# Mutations in a minibinder against a HigA-family antidote protein

The target is a bacterial addiction module antidote protein of the HigA family.

Target sequence: MDIYNPCHPGEILREEYLKPLGLSVTEAALKLGITRKTLSAIINERSGISPVMALKPAKAFNTTPDLWTGMQSQYDLWQAKQTTKLDDVQIMYG

Starting binder sequence: SVIEKSRKTLAAIGAFRDLVKADPKSGEIFASAANVRNNYADFIDEFKKSDPSHSDMLKIQIAIVDFQVFQKQYPEALEVMAQ

Here is the predicted structure of the unmutated complex.
């Protein structure tokens, strides 16, 4: 099942997990065990969530790490689909 | 509405999770998974007609990714859905 126009994982972290807690970026970064610069890059959608990074919100918010890596993968795929031409790629199966 | 269809999609995902946890070999798993997909499709159709920045997209995206991750934890349910 394809996800339509998925949000960047940083928007999800910001809007659905951090904003409801009322935490500043500085407070949230401290609780996540990362620098404020790293968190700011993620929540402003300048950086993705790596597998190592995914472990941190997974622990902090009691999710699977696969939630975060999955959201990143679907975002990246959707972005690639919007800008990638496949006219030079041939079908090789039945 | 977008809100109503969002709630229906979340409810369908919850029902699927409850079914799989209770009986990972249930004959109803395929239909329950199809109901999730149908409700998500209805939500997306309504979302495209309205403001695409609606906050309900965020909640639905979390739930759909979690639905996909959950299915991988139950290989018996994956086999039923492949039938």
């Amino acid at each position: 099942m394809d996800i339509y126009n998925p949000c960047h994982p940083g928007e999800i972290l910001r809007e659905e997990y951090l904003k409801p807690l009322g935490l500043s970026v500085t407070e949230a970064a401290l609780k996540l065990g990362i620098t404020r610069k790293t968190l700011s890059a993620i929540i402003n959608e300048r950086s993705g969530i790596s597998p190592v990074m995914a472990l941190k919100p997974a622990k902090a918010f009691n999710t699977t790490p696969d939630l975060w890596t999955g959201m990143q993968s679907q975002y990246d795929l959707w972005q690639a689909k919007q800008t990638t031409k496949l006219d030079d790629v041939q079908i090789m199966y039945g | 509405s977008v809100i109503e269809k969002s709630r229906k999609t979340l409810a369908a995902i919850g029902a699927f999770r409850d079914l799989v946890k209770a009986d990972p070999k249930s004959g109803e798993i395929f239909a329950s998974a199809a109901n999730v997909r149908n409700n998500y499709a209805d939500f997306i159709d309504e979302f495209k007609k309205s403001d695409p920045s609606h906050s309900d997209m965020l909640k639905i995206q979390i739930a759909i990714v979690d639905f996909q991750v959950f299915q991988k934890q139950y290989p018996e349910a994956l086999e039923v859905m492949a039938q």

All structures and binding effects described here are computed predictions, not measurements.

## Trial 1

The starting design serves as the reference, and two binder mutations are made: isoleucine 44 to glutamate and lysine 59 to asparagine. Ile44, in helix 2, rests against target Tyr4, while Lys59, in helix 3, forms a salt bridge with target Glu16.

Predicted binding is reduced, so the reference stays. Glu44 finds no lasting partner, Asn59 only grazes target Met1, and binder Leu58 and Phe67 lose target Glu15 and Met1, respectively. Either the missing nonpolar contact or the missing charge pair could be responsible.

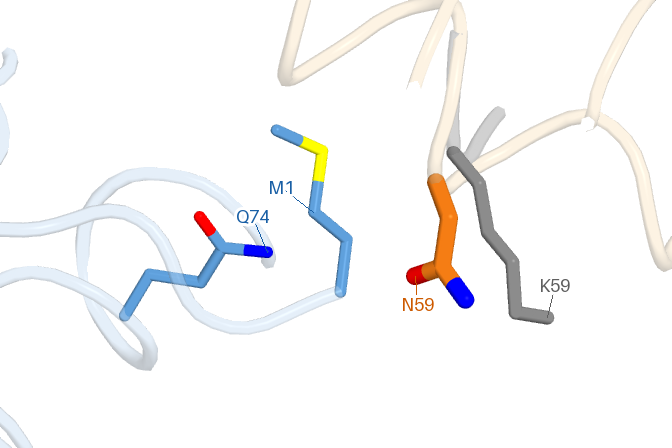
Lysine 59 to asparagine with target Met1 and Gln74, the old binder laid onto the new pose (old side chain gray, new orange, target residues blue). These views use one predicted model apiece and draw its polar contacts as dashes; the text follows the consensus of the predictions, so the two can differ.

## Trial 2

Binder tyrosine 40 to aspartate is combined with phenylalanine 67 to arginine. Tyr40, in helix 2, lies against target Met1 and Ile3 and hydrogen-bonds to the backbone of Tyr4. Phe67, in helix 3, also contacts Met1.

The pair is predicted to be severely damaging and is discarded. No reliable binding arrangement emerges. Exchanging both aromatic rings for charged groups probably deprives the target's greasy N-terminal side chains of cover.

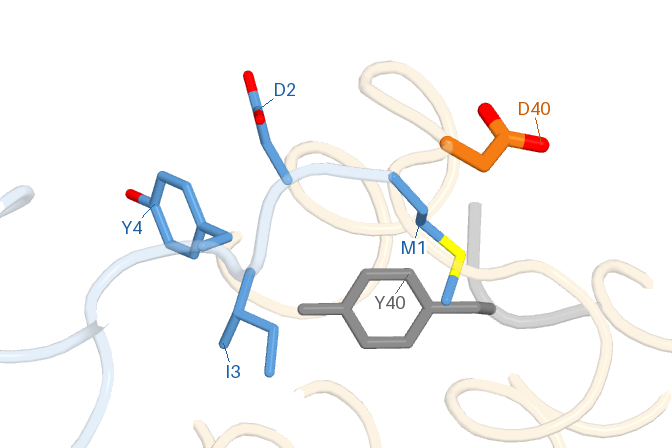
Tyrosine 40 to aspartate, laid onto the earlier pose, with target Met1, Asp2, Ile3 and Tyr4.

## Trial 3

The mutation is aspartate 66 to glutamate, in binder helix 3, where the original side chain just brushes target Leu67.

The modelled interaction gets stronger, and this variant becomes the reference. Glu66 makes similarly marginal contact with Leu67, so the contacts do not explain the gain. Glutamate keeps the charge but suits a helix better than aspartate, which may steady this segment.

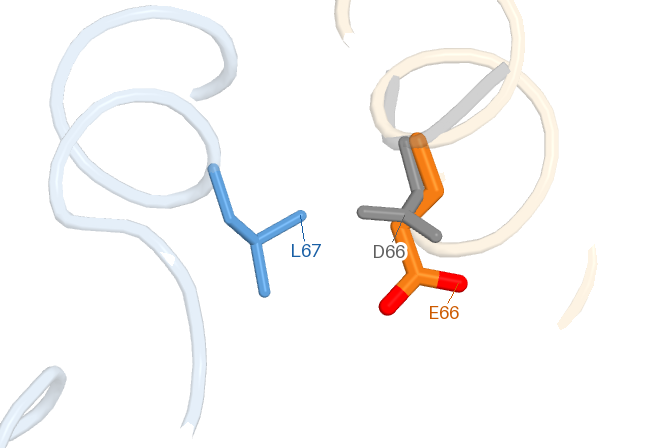
Aspartate 66 to glutamate beside target Leu67.

## Trial 4

This trial pairs valine 20 to isoleucine, in binder helix 1, with methionine 57 to leucine, in helix 3. Val20 has no persistent target contact, whereas Met57 leans on target Cys7.

The variant ranks lower and is set aside. Ile20 remains out of contact, and Leu57 gives up Cys7 for a glancing touch on target Asn5. Branched leucine may lack methionine's reach, although an effect of Ile20 on the binder's fold cannot be excluded.

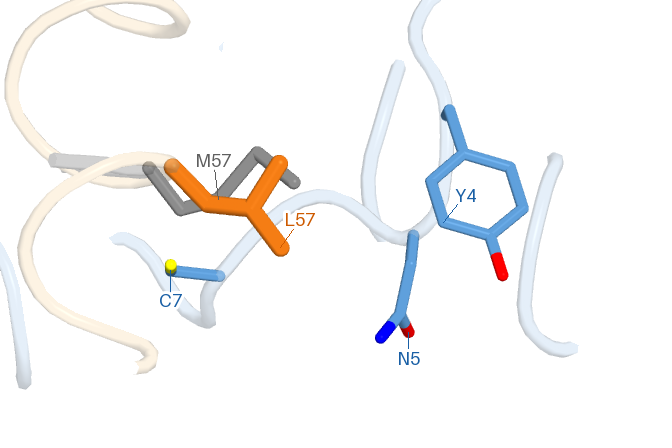
Methionine 57 to leucine with target Tyr4, Asn5 and Cys7.

## Trial 5

Binder helix 3 receives lysine 59 to tyrosine and glutamine 68 to leucine. In the reference, Lys59 pairs with target Glu16, and Gln68 hydrogen-bonds to the backbone of target Met1.

Predicted binding is sharply reduced, and neither mutation is kept. The complex cannot be modelled with confidence. Tyrosine carries no positive charge and leucine's side chain cannot hydrogen-bond, so the pair plausibly removes polar anchors at both ends of the contact surface.

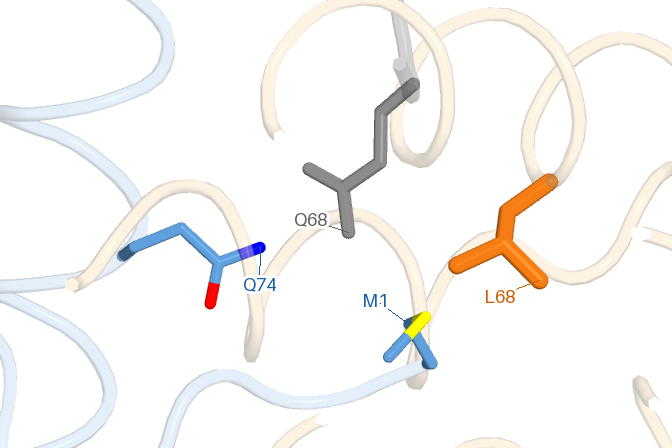
Glutamine 68 to leucine, laid onto the earlier pose, with target Met1 and Gln74.

## Trial 6

Serine 50 to threonine alters a binder loop residue that has no regular contact with the target.

The mutation is predicted to be tolerated, with no clear benefit, and the reference keeps serine. Thr50 also stays clear of the target, where an added methyl group presumably matters little.

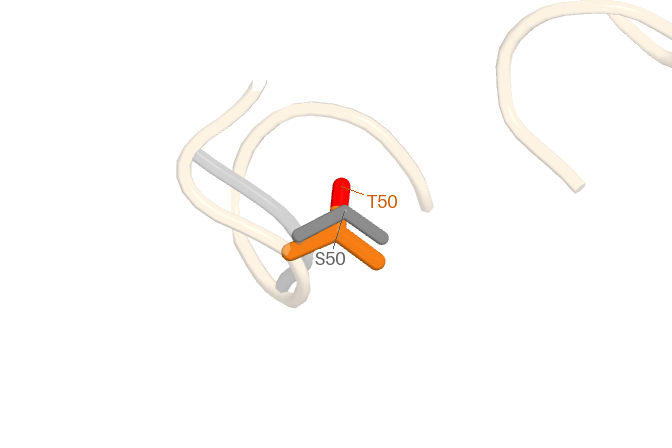
Serine 50 to threonine, with no target residue near enough to draw.

## Trial 7

Leucine 58 to glutamate and valine 69 to isoleucine both fall in binder helix 3. Leu58 nestles among target Cys7, Glu11, Glu15 and Glu16, and Val69 touches target Asp66.

Together they are expected to hurt badly, and the reference stands. The variant has no dependable pose. Glu58 is the likelier cause, since it would put a negative charge among the target's glutamates, but the milder change at 69 is not tested separately.

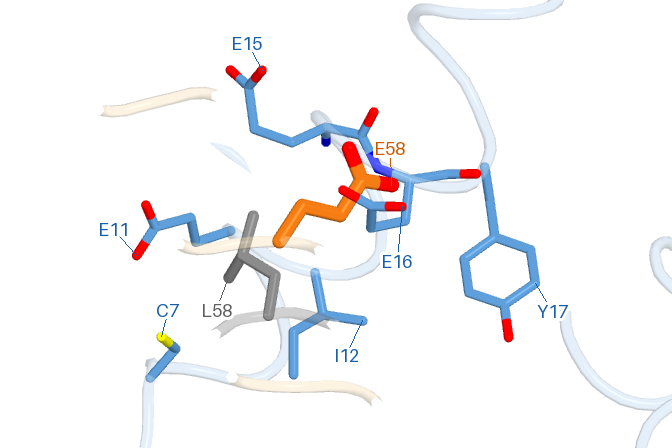
Leucine 58 to glutamate, laid onto the earlier pose, with target Cys7, Glu11, Ile12, Glu15, Glu16 and Tyr17.

## Trial 8

Isoleucine 64 to methionine replaces a residue of binder helix 3 that sits against target Met1 and Ile3.

Predicted binding is essentially unchanged, and the mutation is not adopted. Met64 keeps Ile3 but not Met1, and binder Gln61 loses touch with Ile3. The site appears to allow some variation in nonpolar shape.

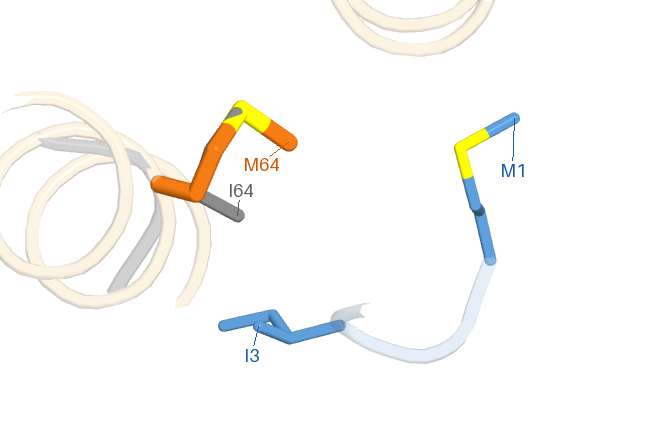
Isoleucine 64 to methionine with target Met1 and Ile3.

## Trial 9

Here the only mutation is isoleucine 44 to lysine, at the helix 2 position where the binder meets target Tyr4.

The modelled interaction gets weaker, so Ile44 remains. Lys44 still lies against Tyr4, and binder Gln68 even gains a hydrogen bond to target Gln74, leaving the decline unexplained by contacts alone. Taken with Glu44 in trial 1, the result suggests that a nonpolar side chain suits this position better than either charge.

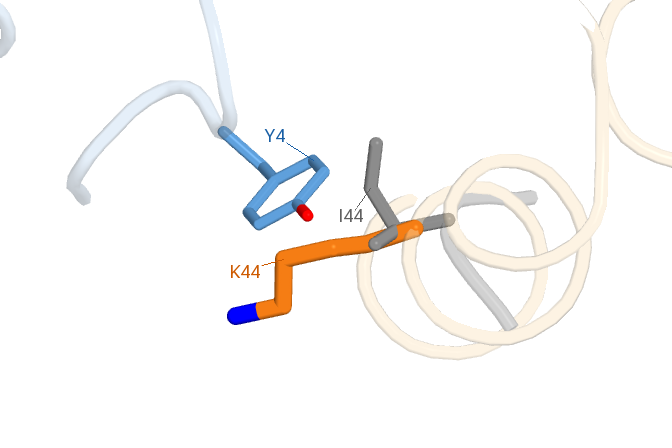
Isoleucine 44 to lysine beside target Tyr4.

## Trial 10

Leucine 58 to isoleucine accompanies glutamine 61 to isoleucine in binder helix 3. Leu58 contacts target Cys7, Glu11, Glu15 and Glu16. Gln61 fits against target Ile3, Pro6, Cys7 and Ile12 and hydrogen-bonds to the Cys7 backbone.

This design ranks lower and is dropped. Ile58 trades Cys7 and Glu16 for Ile12, while Ile61 keeps its neighbours without the hydrogen bond. Binder Ile62, Glu66 and Gln68 gain contacts with target Tyr17, Leu67 and Gln74, respectively, but binder Arg37 and Tyr40 leave Met1, and Tyr40 loses its bond to Tyr4. The altered shapes may seat the helix less well, though their effects cannot be separated.

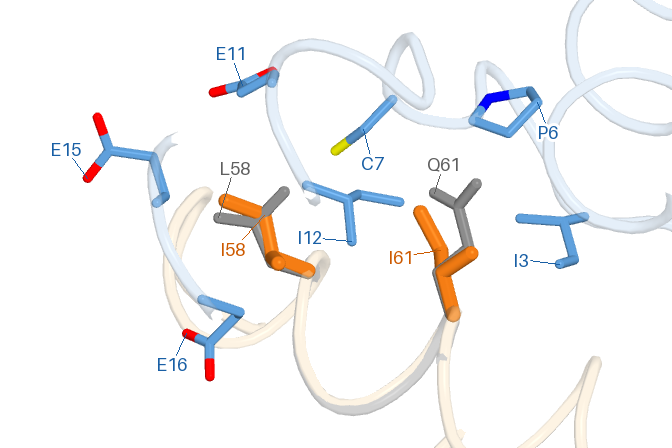
Glutamine 61 to isoleucine and leucine 58 to isoleucine with target Ile3, Pro6, Cys7, Glu11, Ile12, Glu15 and Glu16.

## Trial 11

Glutamine 61 to threonine is made alone, replacing the binder side chain that spans target Ile3, Pro6, Cys7 and Ile12 and bonds to the Cys7 backbone.

The mutation is predicted to be advantageous and enters the reference, joining Glu66. Thr61 contacts target Ile3, Ile12 and Met71. Target Met1 passes from binder Arg37 and Tyr40 to Ile44 and Phe47, Tyr40 loses its bond to Tyr4, and binder Lys59 now also lies against target Glu16. The hydrogen bonds to Cys7 and Tyr4 thus seem dispensable, and compact threonine may let the helix settle better into this largely nonpolar patch.

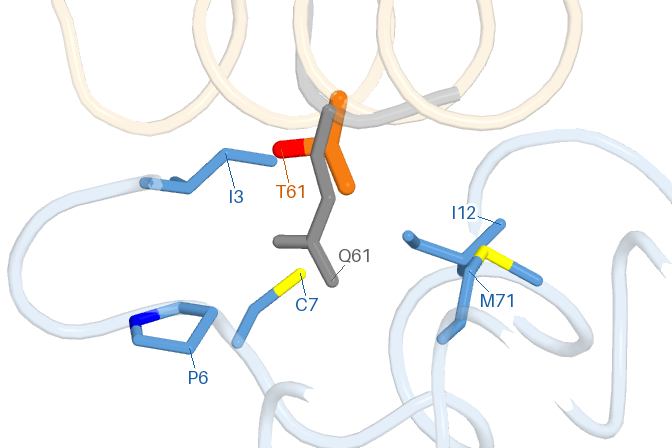
Glutamine 61 to threonine with target Ile3, Pro6, Cys7, Ile12 and Met71.

## Trial 12

Glycine 27 to proline lies in binder helix 2, at a position with no sustained target contact.

The change is expected to hurt, and glycine is retained. Pro27 makes no contact either, yet target Met1 returns from binder Ile44 and Phe47 to Arg37 and Tyr40. Tyr40 also gains target Ile3, while Lys59 loses its close packing with Glu16. Proline restricts the backbone and lacks an amide hydrogen, so it may disturb helix 2 and affect the interface indirectly.

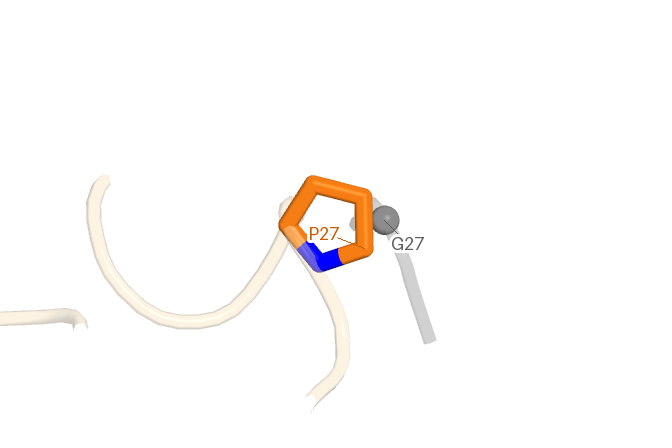
Glycine 27 to proline, the old binder laid onto the new pose, with no target residue near enough to draw.

## Trial 13

Adjacent binder residues change: leucine 58 to asparagine and lysine 59 to phenylalanine. Leu58 now contacts target Cys7, Glu11, Ile12, Glu15 and Glu16, and Lys59 both rests on and pairs with Glu16.

The variant ranks far lower, leaving the reference in place. No trustworthy pose is found. Asparagine offers little nonpolar surface and phenylalanine cannot form a salt bridge, so the binder probably loses both kinds of hold on this target helix.

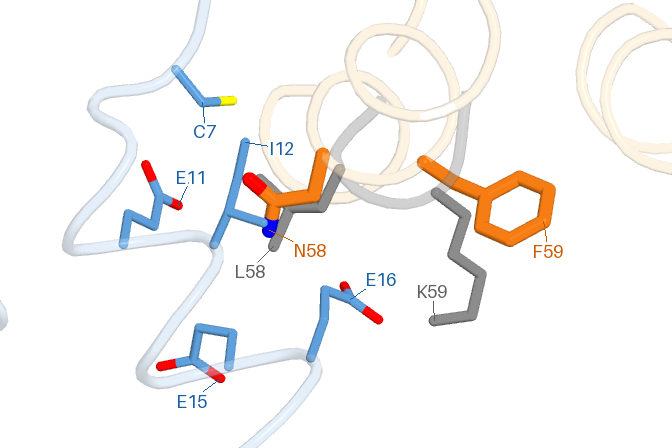
Leucine 58 to asparagine and lysine 59 to phenylalanine with target Cys7, Glu11, Ile12, Glu15 and Glu16.

## Trial 14

Asparagine 39 to leucine, in binder helix 2, comes with proline 75 to alanine, in helix 3. Neither original residue consistently touches the target.

Predicted binding is improved, and both mutations join the reference. The new residues also stay off the target, so contacts offer no explanation. Leucine and alanine favor helices more than the residues they replace and may stabilize the binder, but neither can be credited individually.

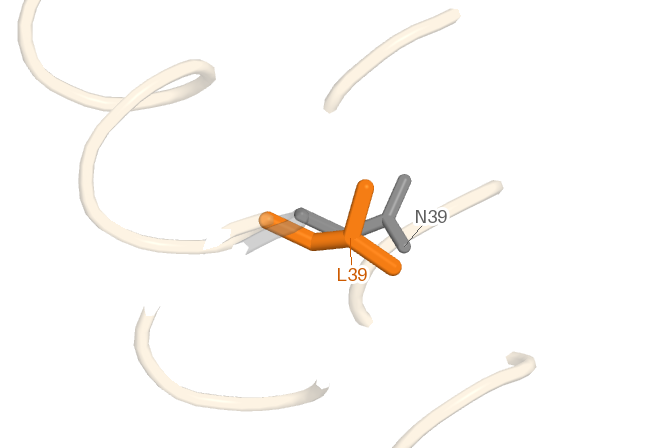
Asparagine 39 to leucine, with no target residue near enough to draw.

## Trial 15

The binder mutations are lysine 59 to arginine and threonine 61 to histidine. Lys59 lies along target Glu16 and forms a salt bridge with it, while Thr61 contacts target Ile3 and Ile12.

The pair is predicted to be damaging and is not carried forward. Arg59 preserves the salt bridge but not the packing. His61 touches target Ile3, Pro6, Cys7 and Met71 and hydrogen-bonds to Gln74, but loses Ile12. Its ring may be too bulky for a site that suits threonine, although arginine could also contribute.

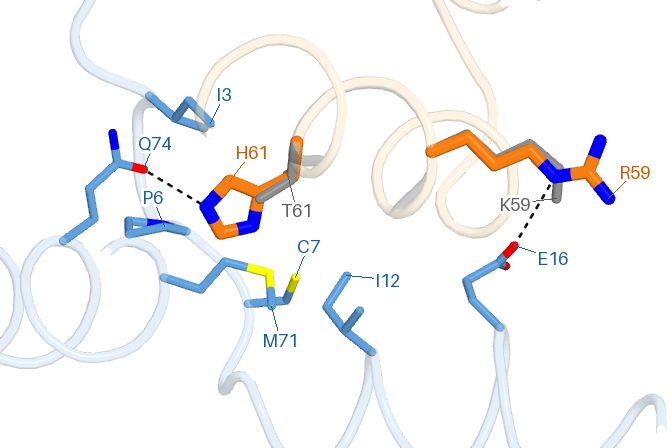
Threonine 61 to histidine and lysine 59 to arginine with target Ile3, Pro6, Cys7, Ile12, Glu16, Met71 and Gln74.

## Trial 16

Glutamate 66 to asparagine is paired with glutamine 68 to glutamate. Binder Glu66 rests on target Leu67, and binder Gln68 hydrogen-bonds to target Gln74 and the Met1 backbone.

The modelled interaction gets much weaker, and the reference is kept. The binder shifts, with Asn66 bonding to target Glu16 and Glu68 lying against Leu67. Binder Val65, Val69 and Lys72 reach target Tyr17, Thr63 and Asn62, respectively, while binder His54 loses Glu11 and Leu58 loses Ile12 and Glu16. Glutamate lacks glutamine's hydrogen-bond donor, which may help unseat the helix, though Asn66 could share responsibility.

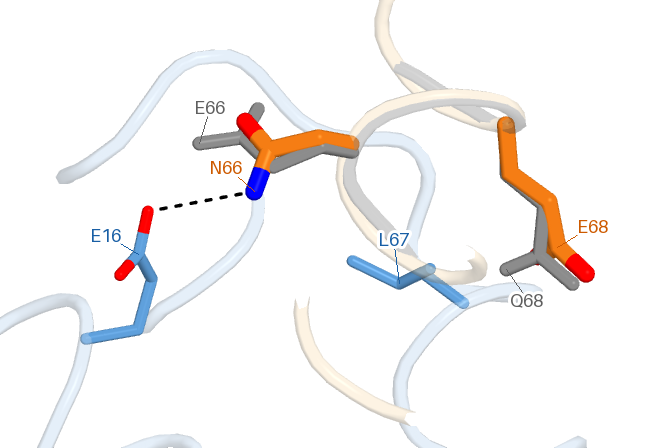
Glutamine 68 to glutamate and glutamate 66 to asparagine, the old binder laid onto the new pose, with target Glu16 and Leu67.

## Final design and target preferences

The best design comes from trial 14 and carries Leu39, Thr61, Glu66 and Ala75. It ranks far higher than the start, with a confidently predicted interface.

Final binder sequence: SVIEKSRKTLAAIGAFRDLVKADPKSGEIFASAANVRNLYADFIDEFKKSDPSHSDMLKITIAIVEFQVFQKQYAEALEVMAQ

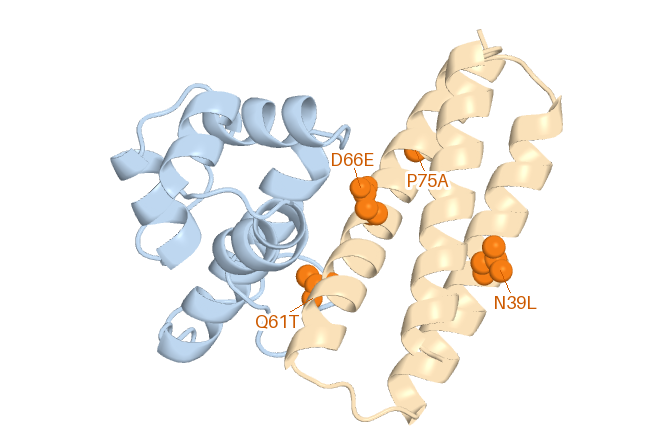
The final complex, with the target pale blue, the binder pale orange and side chains that differ from the start as orange spheres.

The predictions favor an interface carried by binder helix 3, with a largely nonpolar center. Leu58 and Ile62 cover target Ile12 and its neighbours, Val65 meets target Leu67, Gly70 and Met71, and Val69 touches target Asp66. Position 61 does best with compact threonine against Ile3 and Ile12. The target's N-terminus favors hydrophobic cover from binder Ile44, Phe47 and Ile64, with methionine tolerated at 64.

Around this center, the modelled complex uses a positive Lys59 against target Glu16, His54 bonded to target Glu11, and a neutral Gln68 amide bonded to target Gln74 and the Met1 backbone. Glutamate is preferred to aspartate at binder position 66, and helix-forming residues away from the target may help.

The predictions argue against lysine at binder position 44 and proline at 27. On the less certain evidence of paired mutations, they also disfavor polar or acidic residues at 58, charges at 40 and 67, bulk at 61, and loss of the charge at 59 or the amide at 68.